Mutational analysis of a minibinder against a zinc-ribbon 15 domain-containing protein

The target was a zinc-ribbon 15 domain-containing protein from Microbacteriaceae.

Target sequence: MIIFGTKGTSALLGVLFFVCRVCGNEAAQRLVKHRRWFTLFFIPVIPYSTKHVYTCAYCGAGTELDAEAAGRFQADAEHAAATRGGPQQQG

Starting minibinder sequence: SPQKMYLGSAENAAGAFQGVLNEDNKDPPQSKEEREEQLQALNFGIGLIKMHIRGFRMIIKTAKSKKIRARAERNLRIHQELLAKYLAKRAELQ

A model of the two together, with the target as the first chain:
Amino acid sequence: MIIFGTKGTSALLGVLFFVCRVCGNEAAQRLVKHRRWFTLFFIPVIPYSTKHVYTCAYCGAGTELDAEAAGRFQADAEHAAATRGGPQQQG
Amino acid sequence: SPQKMYLGSAENAAGAFQGVLNEDNKDPPQSKEEREEQLQALNFGIGLIKMHIRGFRMIIKTAKSKKIRARAERNLRIHQELLAKYLAKRAELQ
């Protein structure tokens, strides 16, 4: 007898600091990848939904990004971490 | 009984199959990658639904109890409807 189900998973992809468009405060924006899966015997085997959402640490507002925009957010977050709190780039 | 246990498990699985179709926040795929993900999930679900249908047909042929046979017949109709919906959605994406 096969036990079949669904479950959700979440993974933090990156954090950027910028002025939140909802609340106006400069705050951490945390990008999270949310997936839903088919499971067999409670093990996730096939994803059927993927969403990318960043949330404001101050107000909790969420903003969904498509995969391409989420990739850019993640790359920017990695670059910001590497430059240690300075301006992201000098013009 | 094995037949009763199988029917209960399959009834629980039907909810999961319907939940996949009820992706309320999911529009048509906007990228090749999203389309491929949806197609993979539909094909996986189609295989599982077909396996359940074979099981219901076996129960209908072998059940000694009219109650068990009727329950299997009801499950067969439900899963045939789900299969048709999965096949139609797959055709939309191909």

All structures and effects described here were computed by prediction, and none was confirmed by experiment.

Mutant 1. In the starting binder, glutamate 23 was changed to aspartate and glycine 45 to isoleucine. Glu23 had rested against target Tyr48, and Gly45 had made no consistent contact. With both mutations made, binding was predicted to be far better. Asp23 stayed against Tyr48, hydrogen-bonded to it and formed a salt bridge with target Arg36, while Ile45 reached target Phe38. Either the polar links or the added nonpolar surface could have helped. Both mutations were carried forward.

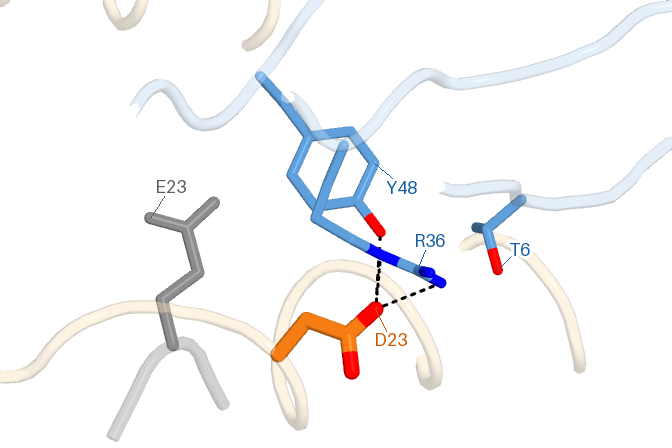
Glutamate 23 to aspartate beside target Thr6, Arg36 and Tyr48, with the old side chain in gray, the new one in orange and target residues in blue. Each close-up shows one of several predicted models, with close polar atoms joined by dashes; some don't hold up in repeat predictions, and the text doesn't count them.

Mutant 2. Binder serine 31, a loop residue that only grazed target Ala67, was changed to isoleucine. Calculations indicated that this strongly disfavored complex formation relative to the best design so far. The mutant could not be placed reliably on the target, so its contacts offered no explanation, and it was discarded.

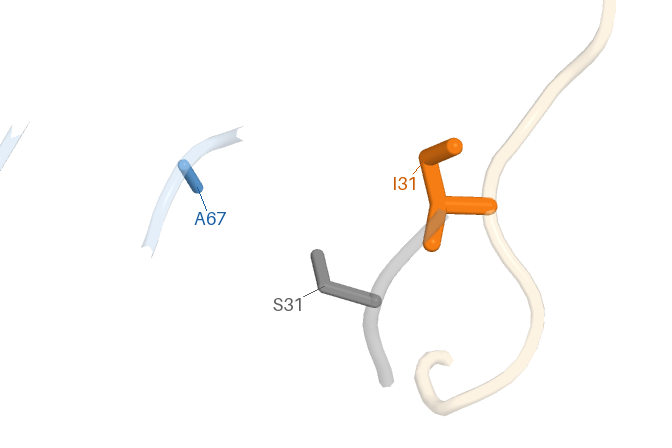
Serine 31 to isoleucine near target Ala67, with the mutant superimposed on the earlier design's pose.

Mutant 3. Aspartate 24, in the binder's first helix and without a regular partner on the target, was changed to isoleucine. Predicted binding went up. Ile24 lay against target Tyr48, and binder Asp27 and Glu34 both gained salt bridges to target Lys51. A nonpolar side chain probably suited the tyrosine ring better than a carboxylate, which is costly to shield from water. This mutant became the best design so far.

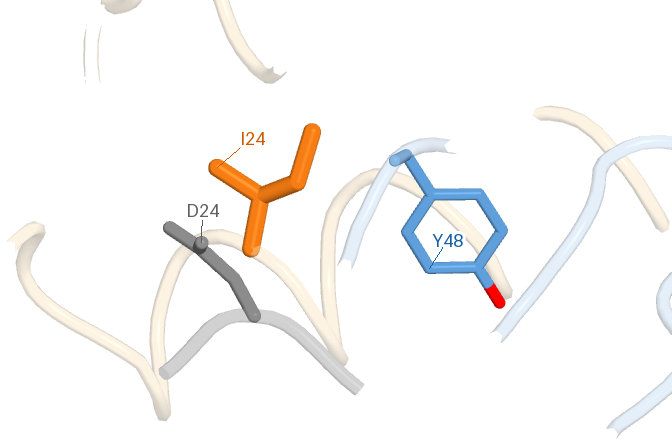
Aspartate 24 to isoleucine beside target Tyr48.

Mutant 4. Binder aspartate 23, which paired with target Arg36 and hydrogen-bonded to target Tyr48, was changed to threonine. With this mutation, binding was expected to be poorer. Thr23 still touched Tyr48 but made neither polar interaction, suggesting that the carboxylate supplied something that contact with the ring alone did not. Asp23 was retained.

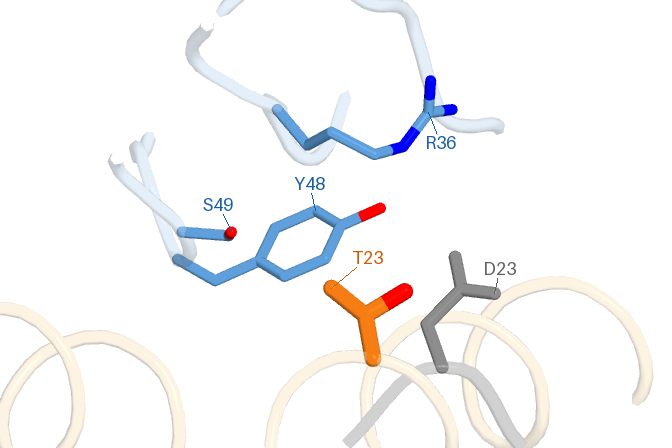
Aspartate 23 to threonine with target Arg36, Tyr48 and Ser49.

Mutant 5. In the binder's second helix, alanine 41 and phenylalanine 44 were both changed to leucine. Ala41 had touched target Tyr48, and Phe44 target Phe38 and Ile46. Calculations indicated that the pair disfavored complex formation. Leu41 reached all three target residues, whereas Leu44 kept only Phe38, and several contacts of the binder's first helix disappeared. Loss of the aromatic ring or crowding at position 41 may have been responsible. Neither mutation was kept.

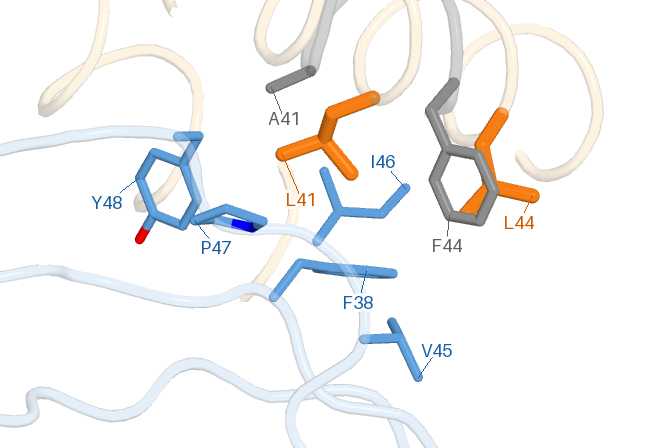
Alanine 41 to leucine and phenylalanine 44 to leucine with target Phe38, Val45, Ile46, Pro47 and Tyr48.

Mutant 6. Binder serine 9 and glutamate 37 were both changed to isoleucine. Ser9 had touched target Met1 and hydrogen-bonded to the backbone of target Ile2. Glu37 had formed a salt bridge with target Arg35, lain along target Pro47 to Ser49 and hydrogen-bonded to target Ser49 and Thr50. Predicted binding went down. Ile9 met target Met1 and Ile3, and Ile37 touched only target Tyr48. The likely cost was the polar bonding that hydrocarbon side chains cannot provide, and the pair was dropped.

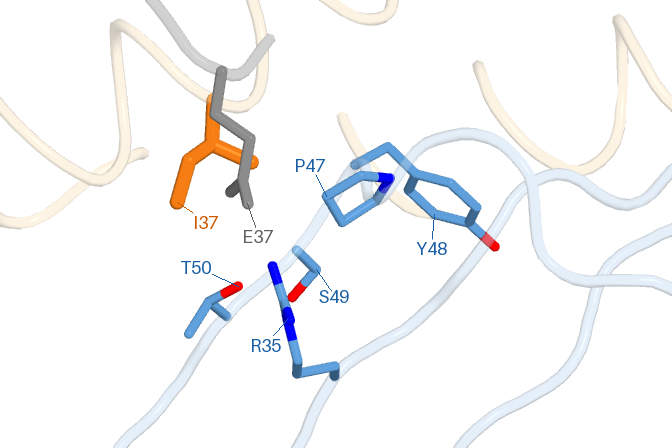
Glutamate 37 to isoleucine with target Arg35 and Pro47 to Thr50.

Mutant 7. Binder serine 9, which contacted target Met1 and Ile2, was changed to methionine, and leucine 48, which contacted target Phe38, to phenylalanine. With both in place, binding was predicted to be comparable to that of the best design so far. Binder Phe48 spread across target Ile2, Phe4, Phe38 and Leu40, but binder positions 9 and 12 lost their hydrogen bonds to the target backbone. Gains and losses may have cancelled, and the mutations were not adopted.

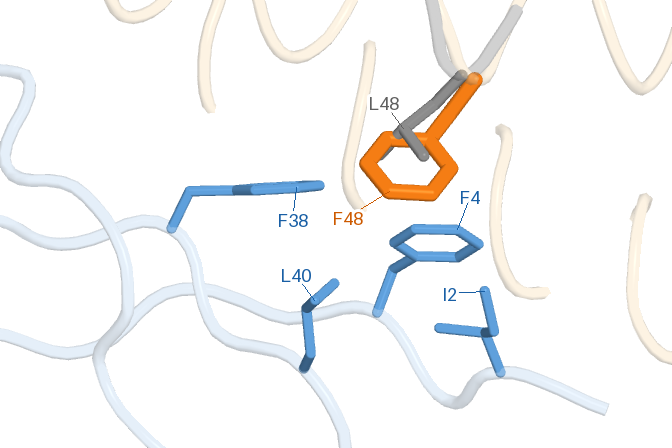
Leucine 48 to phenylalanine with target Ile2, Phe4, Phe38 and Leu40.

Mutant 8. Binder methionine 5, which brushed target Met1, was changed to phenylalanine, and glutamate 37, the partner of target Arg35, to glutamine. Calculations indicated that complex formation was disfavored. Phe5 settled against Met1. Gln37 preserved the contacts along target Pro47 to Ser49 and the hydrogen bonds to target Thr50, but not the salt bridge or the bond to Ser49. Because glutamine resembles an uncharged glutamate, this pointed to a role for the charge, although Phe5 could also have contributed. The mutant was set aside.

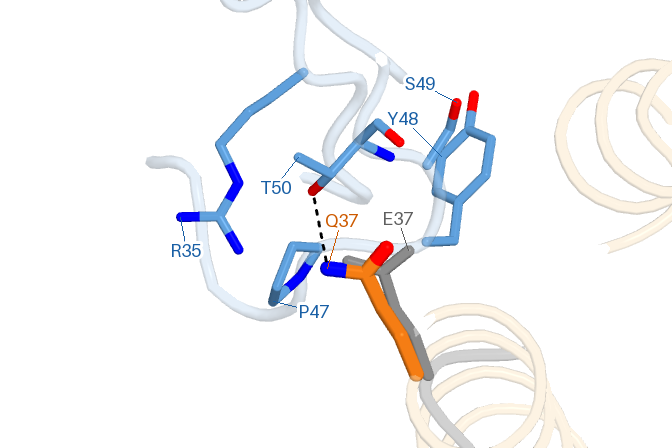
Glutamate 37 to glutamine with target Arg35 and Pro47 to Thr50.

Mutant 9. Binder glutamine 40, in marginal contact with target Ile46, was changed to arginine, and histidine 52, which lay against target Phe4, to phenylalanine. Predicted binding rose. Arg40 likewise only skimmed Ile46, and Phe52 remained against Phe4. A less polar ring plausibly made a better neighbor for the target phenylalanine, although an effect of Arg40 could not be excluded. Both mutations were carried forward into the best design so far.

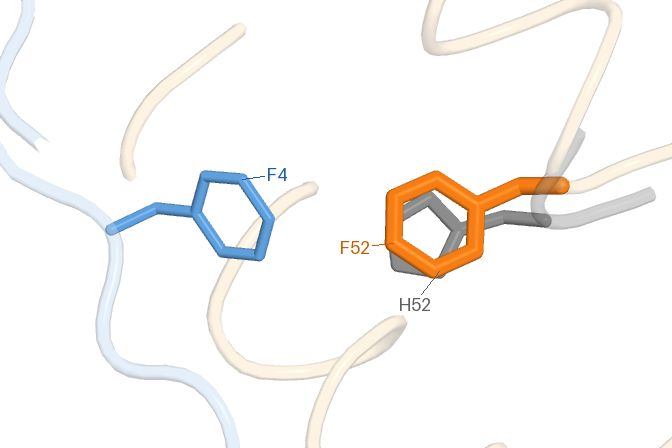
Histidine 52 to phenylalanine beside target Phe4.

Mutant 10. Binder phenylalanine 44 was changed to valine and alanine 84 to glutamate. Phe44 had covered target Phe38, Val45 and Ile46, while Ala84, in the third helix, had made no lasting contact. With these mutations, binding was expected to be poorer. Val44 reached only Ile46, and Glu84 found no stable partner. The smaller side chain at position 44 probably left the hydrophobic patch less well covered. Neither mutation was retained.

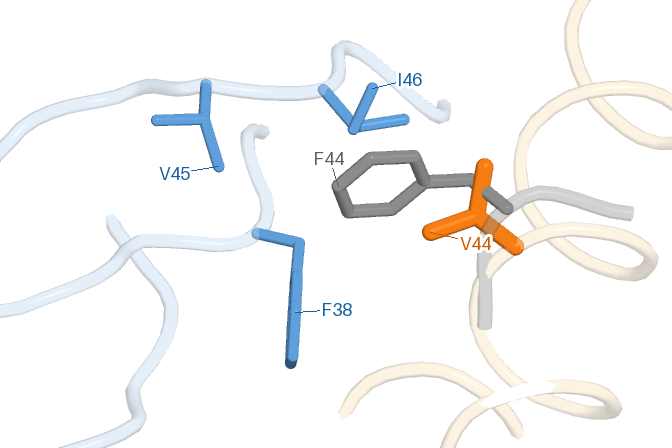
Phenylalanine 44 to valine with target Phe38, Val45 and Ile46.

Mutant 11. Binder aspartate 23, bonded to target Arg36 and Tyr48, was changed back to glutamate, and alanine 41, which sat against the same tyrosine, to glycine. Calculations indicated that the pair disfavored complex formation. In this background Glu23 reproduced the interactions of aspartate, whereas Gly41 scarcely reached target Ile46 and Tyr48. Glycine was therefore the likelier cause, since it removes a methyl group and tends to destabilize helices, but it was not tested alone. The pair was rejected.

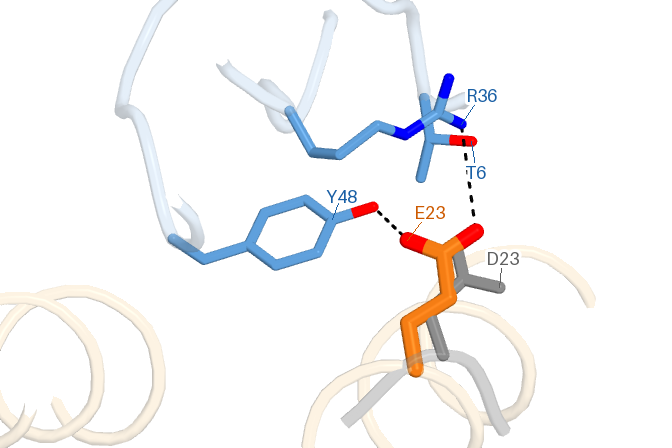
Aspartate 23 to glutamate with target Thr6, Arg36 and Tyr48.

Mutant 12. Binder valine 20, in contact with target Phe38 and Tyr48, was changed to isoleucine. Predicted binding was essentially flat. Ile20 kept both partners and added target Thr6, while binder Ile45 lost its contact with Phe38. The site appeared to accept an extra carbon without net benefit, and Val20 was kept.

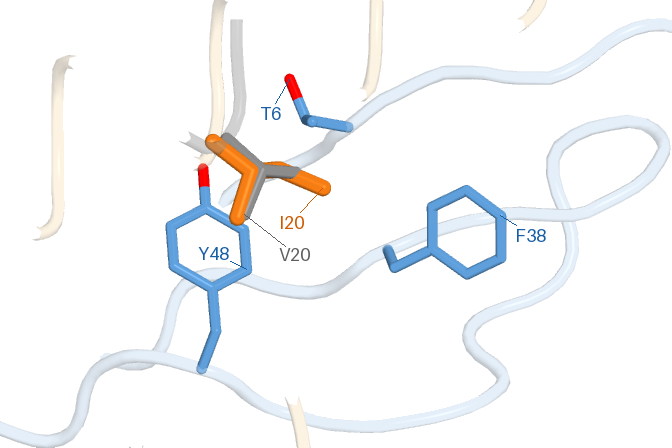
Valine 20 to isoleucine with target Thr6, Phe38 and Tyr48.

Mutant 13. Binder aspartate 27 was changed to glutamine and glutamate 37 to tyrosine. The two acids had formed salt bridges with target Lys51 and Arg35, respectively. With both replaced, binding was predicted to be far poorer. Gln27 and Tyr37 each hydrogen-bonded within target Ser49 to Thr50, but both salt bridges vanished, as did the one from binder Glu34 to Lys51. Neutral hydrogen bonds apparently could not stand in for charge pairing on this basic surface. The mutant was discarded.

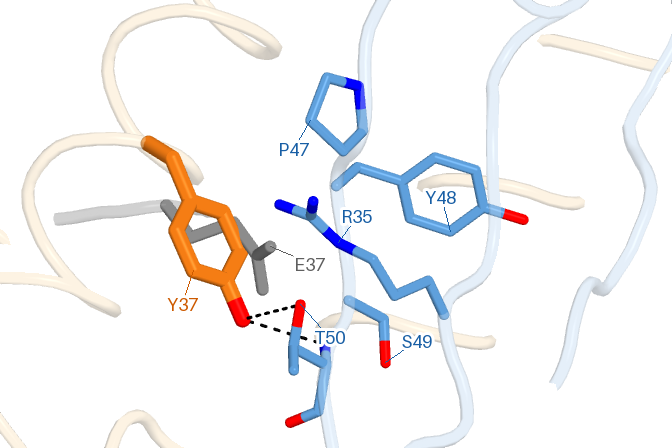
Glutamate 37 to tyrosine with target Arg35 and Pro47 to Thr50.

Mutant 14. Binder asparagine 12 was changed to threonine and phenylalanine 17 to tyrosine. Asn12 had touched target Ile3 and hydrogen-bonded to the backbone of target Phe4, and Phe17 had leaned on target Phe38. Calculations indicated that the pair was roughly neutral toward complex formation. Thr12 bonded to the target backbone at Ile2 and Phe4, and Tyr17 stayed on Phe38, so each seemed to fill its predecessor's role. Neither was adopted.

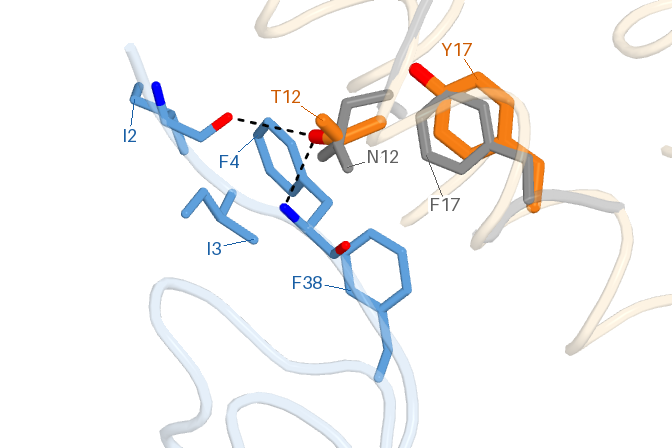
Asparagine 12 to threonine and phenylalanine 17 to tyrosine with target Ile2, Ile3, Phe4 and Phe38.

Mutant 15. Binder serine 9, hydrogen-bonded to the backbone of target Ile2, was changed to tryptophan, and glutamate 37, bonded to target Arg35, Ser49 and Thr50, to valine. Predicted binding fell. Trp9 rested on target Ile3 and Val37 along target Pro47 to Ser49, but neither made a polar bond. As in mutant 6, nonpolar contact seemed an inadequate substitute at one or both sites, and the pair was dropped.

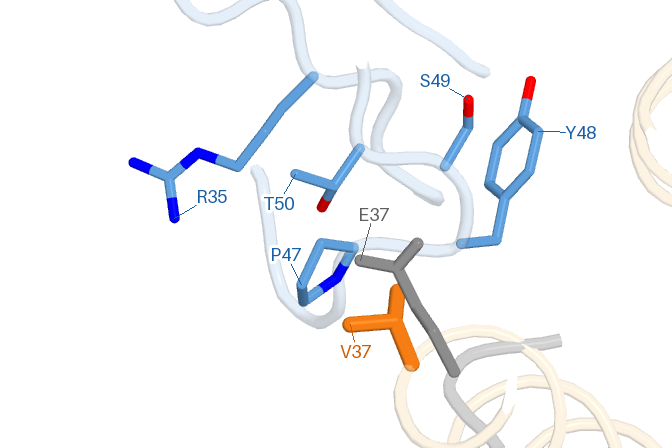
Glutamate 37 to valine with target Arg35 and Pro47 to Thr50.

Mutant 16. Binder isoleucine 45, which touched target Phe38, was changed to valine. With this mutation, binding was expected to be comparable. The valine made no persistent contact with the target, suggesting that reaching Phe38 from this position mattered little in this design. Ile45 remained in place.

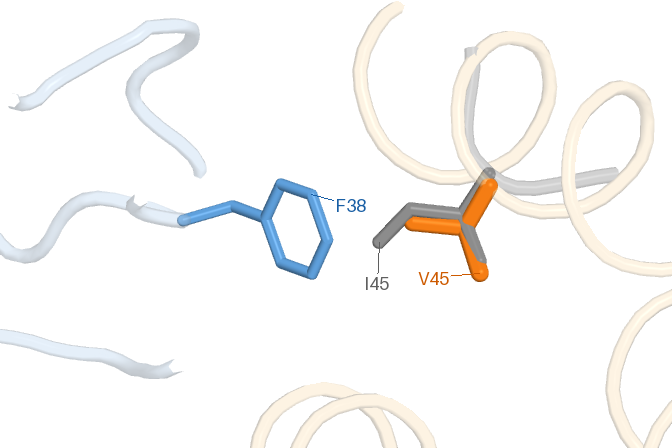
Isoleucine 45 to valine beside target Phe38.

Mutant 17. Binder serine 9, which contacted target Ile2 and bonded to its backbone, was changed to isoleucine, and isoleucine 45, next to target Phe38, to tyrosine. Calculations indicated that the pair strongly disfavored complex formation. Ile9 touched target Phe4 instead of Ile2, Tyr45 met target Phe38 and Ile46, and binder Glu34 lost its salt bridge to target Lys51. The missing polar bonds, or a bulky ring carrying a hydroxyl into a nonpolar patch, may have been to blame. Neither mutation was kept.

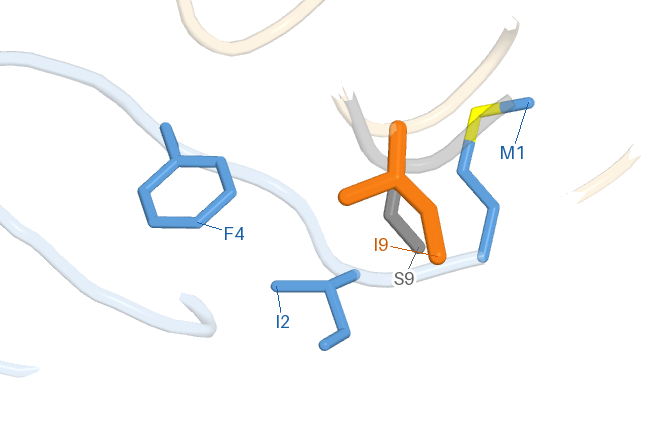
Serine 9 to isoleucine with target Met1, Ile2 and Phe4.

The best design overall was mutant 9, which was predicted to bind far better than the starting binder. It differed from the start in carrying Asp23, Ile24, Arg40, Ile45 and Phe52.

Final sequence: SPQKMYLGSAENAAGAFQGVLNDINKDPPQSKEEREEQLRALNFIIGLIKMFIRGFRMIIKTAKSKKIRARAERNLRIHQELLAKYLAKRAELQ

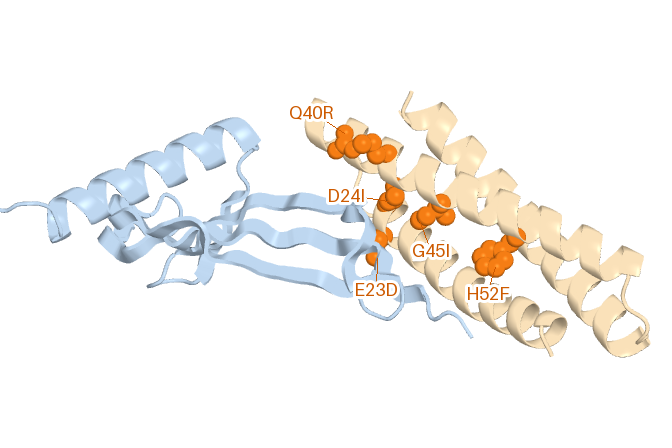
The whole final complex, with the target in pale blue, the binder in pale orange and side chains that differ from the start as orange spheres.

Taken together, the predictions favored a binder whose first two helices covered the target's exposed hydrophobic residues. Binder Phe17, Val20, Phe44, Ile45 and Leu48 gathered around target Phe38; Val20, Ile24 and Ala41 met target Tyr48; and Ala13, Ala16 and Phe52 met target Phe4. Isoleucine at binder position 24 was the only gain traced to a single mutation, while paired mutations suggested phenylalanine at positions 44 and 52 and alanine at 41. Positions 20 and 45 accepted either valine or isoleucine.

The predictions also favored acidic side chains opposite the target's basic ones, with binder position 23 facing Arg36, position 37 facing Arg35, and positions 27 and 34 facing Lys51. Small polar residues at binder positions 9 and 12 suited the target's N-terminal backbone, although methionine at 9 was tolerated alongside phenylalanine at 48. The binder changes to avoid, judging largely from paired mutations, were removing the charge at 23 or 37, shrinking Phe44, placing glycine or leucine at 41, combining isoleucine at 9 with tyrosine at 45, and replacing loop Ser31 with isoleucine.